# Editing a nanobody against ribonuclease P protein component 4

The target, ribonuclease P protein component 4 from Candidatus Micrarchaeota, had this sequence: MDSRRKNIIKSSVSSSIEKLLNQSRTAYSDGNLTRSIRYVRMAFELLKKHKVKLPAELKNSFCRKCCLIWIPDKTLKIKFDTKNNCLRVVCNCGYSKRL

The starting nanobody (VHH) was: DVQLVESGGGSVQAGGSLRLSCAASGRISSFLYMAWFRQAPGKEREFVVAIQISGLYASYADSVKGRFTISVDNAKDTVYLQMNSLKPEDTAVYYCAAIRLGPSGSGQIFYWGLGTQVTVSS

The predicted pose of the binder on its target:
Amino acid sequence: MDSRRKNIIKSSVSSSIEKLLNQSRTAYSDGNLTRSIRYVRMAFELLKKHKVKLPAELKNSFCRKCCLIWIPDKTLKIKFDTKNNCLRVVCNCGYSKRL
Amino acid sequence: DVQLVESGGGSVQAGGSLRLSCAASGRISSFLYMAWFRQAPGKEREFVVAIQISGLYASYADSVKGRFTISVDNAKDTVYLQMNSLKPEDTAVYYCAAIRLGPSGSGQIFYWGLGTQVTVSS
């Protein structure tokens, strides 16, 4: 398998990850938290298995610690760190990271 | 290289409403977040709200939640802040901000507007 085919596979996997995260958002809005978390877990396993580089938008769409889909003011809060002049996200599970 | 211009500020009585606008010189879809901050005389700049551009989900400071609403017009590259049930404590210069990640994907780059004055009288 040459590098061109490897890049096509990573692109396909990246598309699958995005679809899973979208399905997670839908499951969350439907009230099915268990299914929502399952979709994020599946997306995270694909990301780890294939070493896919996610754009910042997708990296900031789920919690890597508890696999909760991130929806501002529902499953995370956005806070401003005045000391470091940056935005942070704080997951409902307590995990926090700089955006 | 991106310019943000706020408008819509002014004076209003307590309980009143104002709508602020923030027009961007570039594509707001290229930013991770757009945000509103405010600064009262002698105080530090205070976070008001941020909206994630890709999903249009917002996170509000507790002090404004339920009273303020952020919205986006992608076609006009403009962000709005509808401020209802205004209180004297809301008096401040309101700044629009756009947030992008730095070239390495780490660190945040803030682009700030010049601000618009909001004055709420009791």

Residues are numbered sequentially along each chain, with no antibody numbering scheme. All structures and binding changes here came from computation, and none was measured.

The site centred on target strands carrying Ile78, Phe80, Cys86 and Leu87, with Leu99 nearby. The nanobody covered this largely hydrophobic patch with Tyr33, Phe37, Phe47, Ala50, Ile99, Gln108 and Phe110. Around the polar rim, its Ser54 hydrogen-bonded to target Glu57, its Ser59 and the backbone of Tyr60 engaged target Asp73, and its Asp62 formed a salt bridge with target Lys77.

Each mutant was made from the best design so far, called the template, and compared with it. All edits were to the nanobody.

1. G55H+Y57N changed two CDR2 residues: Gly55, which had no steady contact, and Tyr57, which lay against target Pro72. The pair was predicted to be beneficial and became the template. His55 packed against and hydrogen-bonded to target Arg25, while Asn57 touched target Ile71 as well as Pro72. Elsewhere, nanobody Leu32 met target Glu57, and nanobody Lys65 formed a salt bridge with target Asp73. The wider footprint may explain the gain, though neither edit was tested alone.

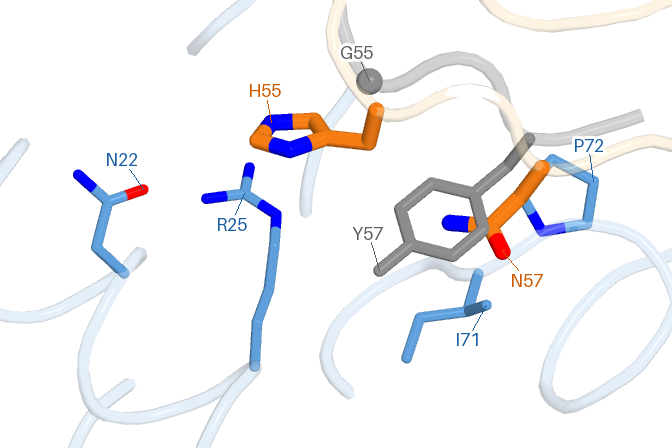
G55H+Y57N beside target Arg25, Ile71 and Pro72, with old side chains in gray, new ones in orange and target residues in blue. These views use one predicted model apiece and draw its polar contacts as dashes; only those that persist from model to model count as bonds in the text.

2. L32K+Y33F altered CDR1, where Leu32 rested on target Glu57 and Tyr33 on target Ile78 and Leu99. This mutant was expected to hurt binding badly and was dropped. Lys32 only grazed target Leu99, while Phe33 kept the old contacts and added target Leu87. Nanobody Phe47 lost target Ile78, and the hydrogen bond to Arg25 and salt bridge to Asp73 disappeared. The interface may have shifted, but the blame could not be divided between the edits.

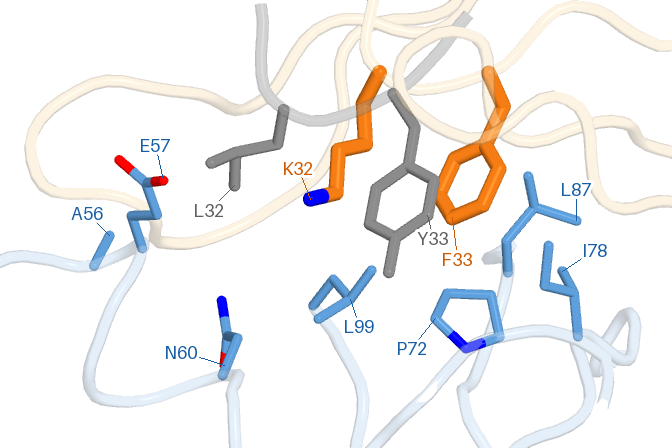
L32K+Y33F with target Glu57, Ile78, Leu87 and Leu99.

3. N57F put an aromatic ring in place of the CDR2 asparagine that touched target Ile71 and Pro72. The prediction was deleterious, so Asn57 stayed. Phe57 reached only Pro72, as the original tyrosine had, suggesting that a rigid ring fitted this target loop less well than a small amide.

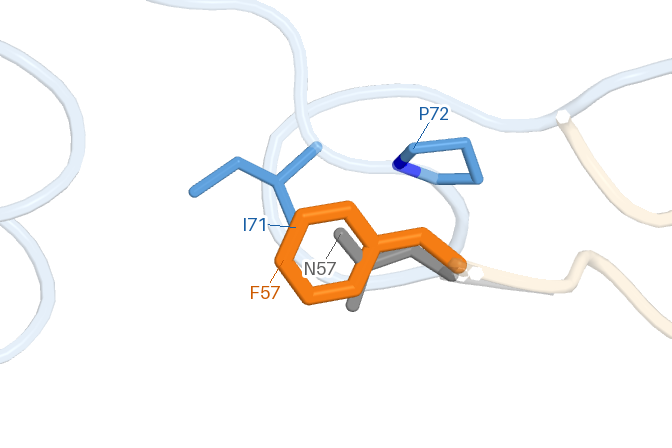
N57F next to target Ile71 and Pro72.

4. Y33W enlarged the CDR1 aromatic that sat on target Ile78 and Leu99. It was predicted to be advantageous and joined the template. Trp33 kept both contacts and extended to target Pro72, so the broad indole probably bridged the hydrophobic patch and its neighbouring loop. That apparently outweighed three losses: nanobody Leu32 and Ala50 no longer packed against target Glu57 and Ile78, respectively, and His55 gave up its hydrogen bond to Arg25.

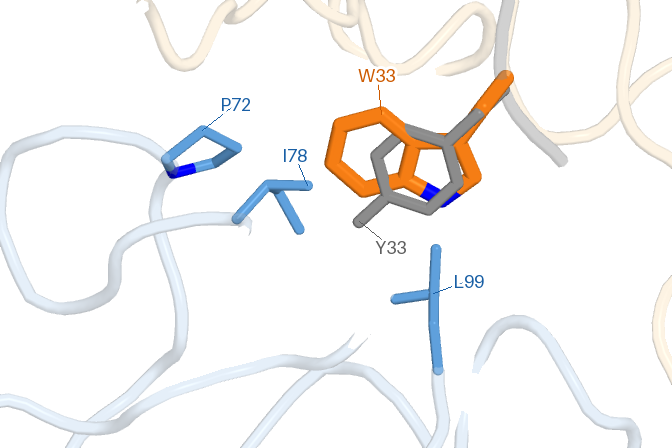
Y33W among target Pro72, Ile78 and Leu99.

5. S59T+F110Q combined edits in CDR2 and CDR3. Ser59 hydrogen-bonded to target Asp73 and the backbone of Ile78, and also packed against Ile78; Phe110 covered target Phe80 and Cys86. Together the edits were predicted to be severely damaging, and they were discarded. No reliable complex emerged, so new contacts could not be assigned. Threonine's extra methyl might have crowded the hydrogen bonds, or glutamine might have been too polar for the surface beneath Phe110.

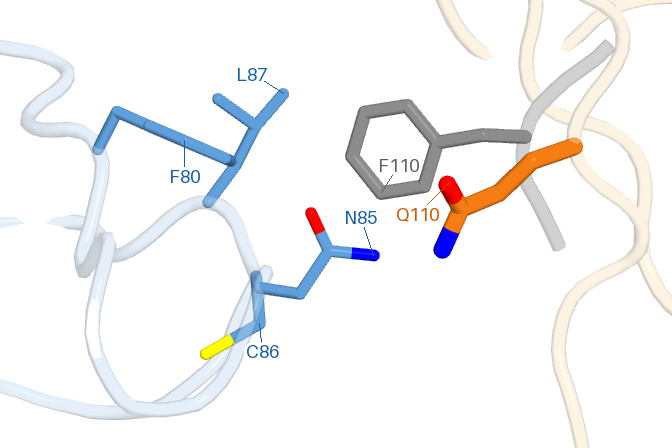
F110Q overlaid on the template's pose, near target Phe80, Cys86 and Leu87.

6. N57K+G107Y replaced Asn57, then resting on target Pro72, and CDR3's Gly107, which just brushed target Arg98. The predicted effect was neutral, leaving the template unchanged. Lys57 still touched Pro72, and Tyr107 found no lasting partner. Nanobody Ser54 and Phe110 picked up packing with target Glu57 and Leu87, respectively, to no net benefit. Both edited positions seemed to have room to spare, unless their effects cancelled.

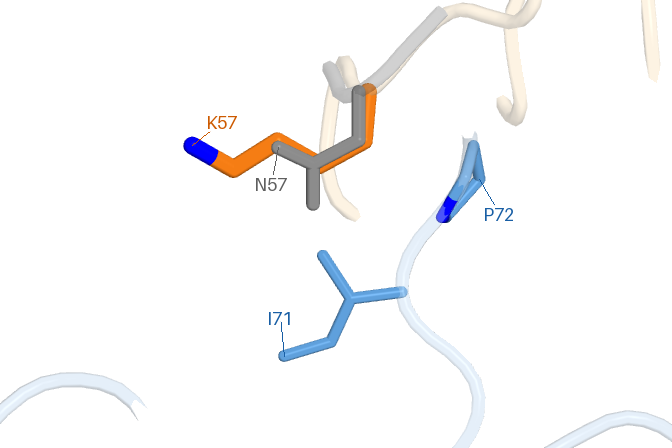
N57K beside target Ile71 and Pro72.

7. S59N exchanged the hydroxyl of Ser59, the residue bonded to target Asp73 and the Ile78 backbone, for an amide. It was expected to hurt greatly and was rejected. The mutant could not be placed on the target with confidence. Asparagine can also form hydrogen bonds, but its longer reach probably did not match partners spaced for serine.

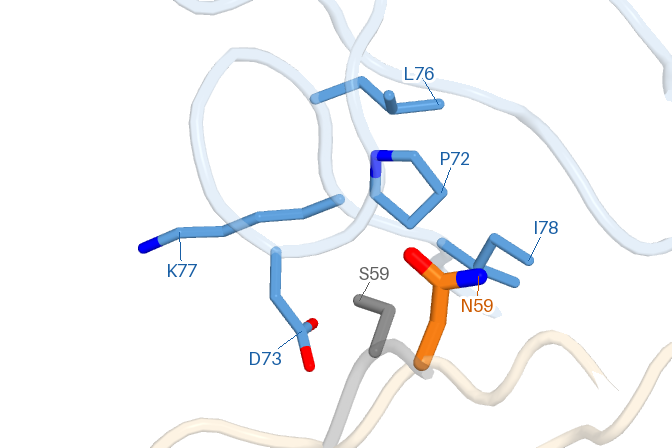
S59N with target Asp73, Lys77 and Ile78.

8. I99W swapped the CDR3 isoleucine lying on target Leu87 for tryptophan. Binding was predicted to suffer a strongly deleterious effect, and Ile99 was retained. The binding pose became uncertain. A plausible reason is that isoleucine already filled the available space, leaving none for an indole.

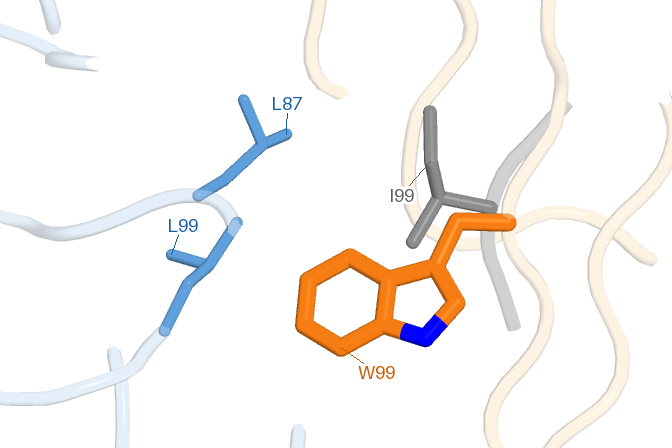
I99W overlaid on the template's pose, near target Leu87 and Leu99.

9. W33G removed the CDR1 side chain spanning target Pro72, Ile78 and Leu99. The deletion was predicted to be highly damaging and was not kept. No dependable pose was found. Glycine would presumably leave a gap over the hydrophobic patch and might also loosen the loop.

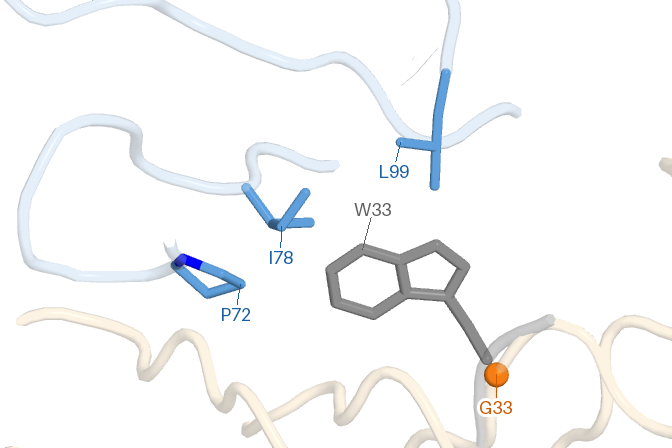
W33G overlaid on the template's pose, with target Pro72, Ile78 and Leu99.

10. S59T+G107Y paired two earlier edits, at the serine bonded to target Asp73 and Ile78 and the glycine at the edge of target Arg98. The combination was expected to hurt severely, so the template stood. Its placement was again unreliable. Because G107Y had been tolerated alongside N57K, and both mutants carrying S59T had fared poorly, threonine was the likelier cause, although it was never tried alone.

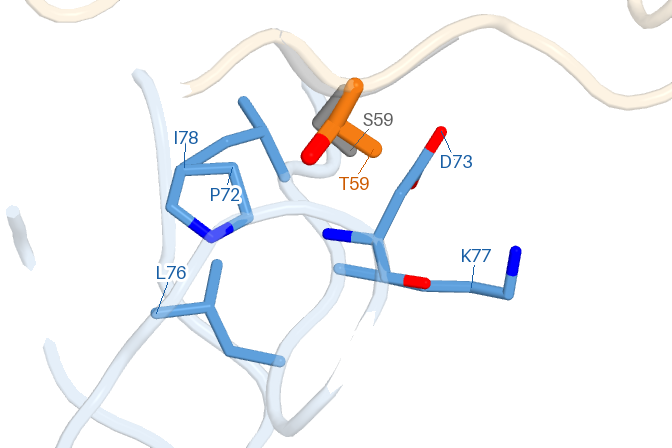
S59T overlaid on the template's pose, beside target Asp73, Lys77 and Ile78.

11. A58P+S59Y changed neighbours in CDR2: Ala58, which skimmed target Pro72 and Asp73, and Ser59, with its two hydrogen bonds. Predicted to be very deleterious, the pair was set aside. There was no trustworthy complex to inspect. Tyrosine may have been too large for serine's niche, and proline may have distorted the backbone leading into it.

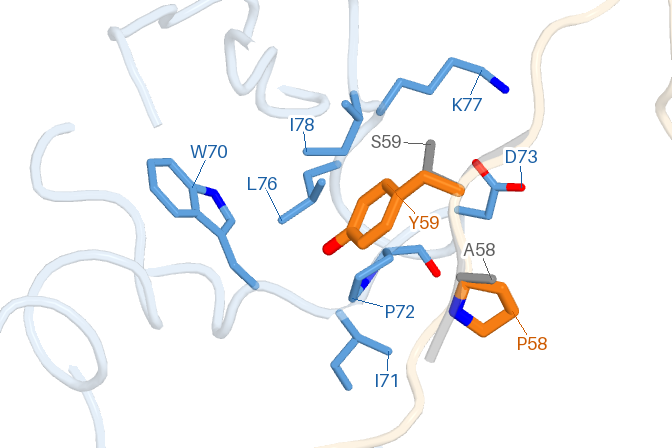
A58P+S59Y overlaid on the template's pose, near target Pro72, Asp73 and Ile78.

12. W33N put a small polar residue where tryptophan covered target Pro72, Ile78 and Leu99. The predicted result was heavily damaging, and Trp33 remained. As with glycine, no convincing pose emerged, consistent with this position needing a large ring against those nonpolar side chains.

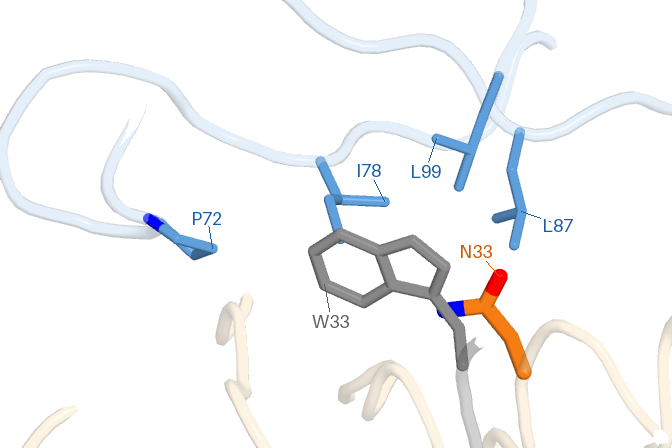
W33N among target Pro72, Ile78, Leu87 and Leu99.

13. S59D introduced a carboxylate at the serine that hydrogen-bonded to target Asp73 and the Ile78 backbone. This edit was expected to hurt a great deal and was abandoned. The complex could not be modelled confidently. Aspartate would likely repel Asp73, and its charged side chain could not donate a hydrogen bond as serine's did.

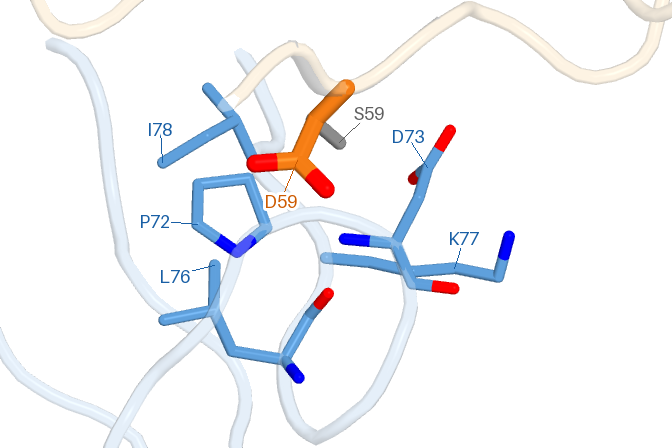
S59D overlaid on the template's pose, with target Asp73, Lys77 and Ile78.

14. L32H replaced the CDR1 leucine that by then made only glancing contact with target Glu57. It was expected to help and was carried into the template. His32 touched Glu57 just as lightly, while nanobody Leu101 in CDR3 gained packing against target Leu99. The direct contacts did not explain the gain; a small adjustment of the neighbouring loops was one possibility.

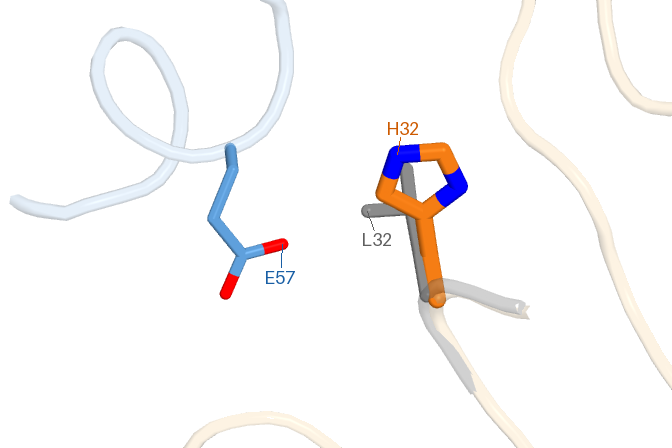
L32H next to target Glu57.

15. L101P+G102A edited CDR3, where Leu101 lay on target Ala56 and Leu99, and Gly102 grazed Ala56. The mutant was predicted to be damaging and was not adopted. Pro101 lost Leu99 and scarcely reached Ala56, and Ala102 made no steady contact. Lost hydrophobic packing was a likely contributor, though either edit could also have stiffened the loop unfavourably.

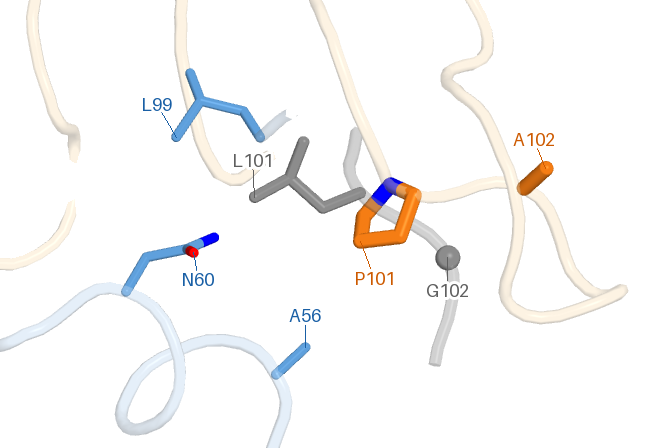
L101P+G102A near target Ala56, Asn60 and Leu99.

16. A58I added branched bulk to the CDR2 alanine that lightly touched target Pro72 and Asp73. The edit was predicted to be strongly deleterious, so Ala58 stayed. Ile58 made no closer contact, while nanobody Trp33, His55 and Asn57 lost their packing with target Pro72, Arg25 and Ile71, respectively. A new hydrogen bond from nanobody Glu44 to target Thr82 did not compensate. The larger side chain may have nudged CDR2 out of position.

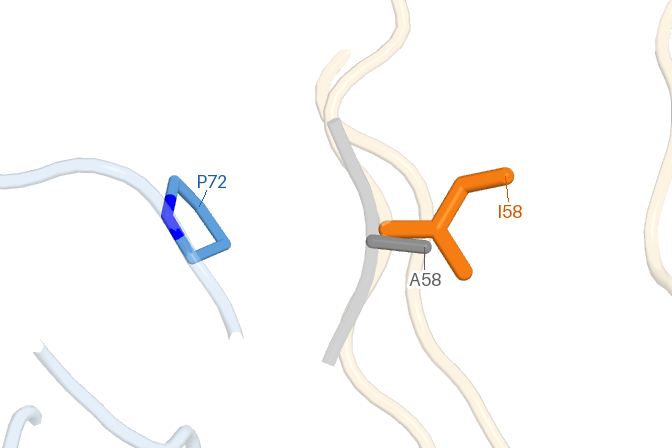
A58I beside target Pro72.

The best design overall was mutant 14, carrying L32H+Y33W+G55H+Y57N. It had a confidently modelled interface and was predicted to bind far better than the starting nanobody.

Its sequence was: DVQLVESGGGSVQAGGSLRLSCAASGRISSFHWMAWFRQAPGKEREFVVAIQISHLNASYADSVKGRFTISVDNAKDTVYLQMNSLKPEDTAVYYCAAIRLGPSGSGQIFYWGLGTQVTVSS

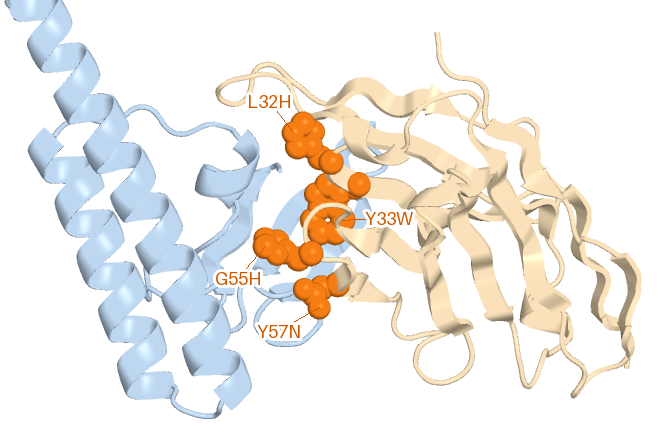
The final complex, with the target in pale blue, the nanobody in pale orange and side chains that differ from the start as orange spheres.

For this target, the predictions favored broad hydrophobic cover bordered by closely fitted polar contacts. Nanobody position 33 did best with tryptophan, spanning target Pro72, Ile78 and Leu99. Phe37, Phe47, Ile99, Gln108 and Phe110 covered the strands, and Leu101 reached target Ala56 and Leu99, although several of these were never varied. Position 59 favored serine, bonded to target Asp73 and the Ile78 backbone, with a small alanine before it.

At the rim, the preferred design had histidines at 32 and 55 and asparagine at 57, and its Asp62 and Lys65 paired with target Lys77 and Asp73. The predictions argued against small residues at 33, phenylalanine at 57, extra bulk at 58 or 99, and the L101P+G102A pair. They argued most consistently against replacing Ser59.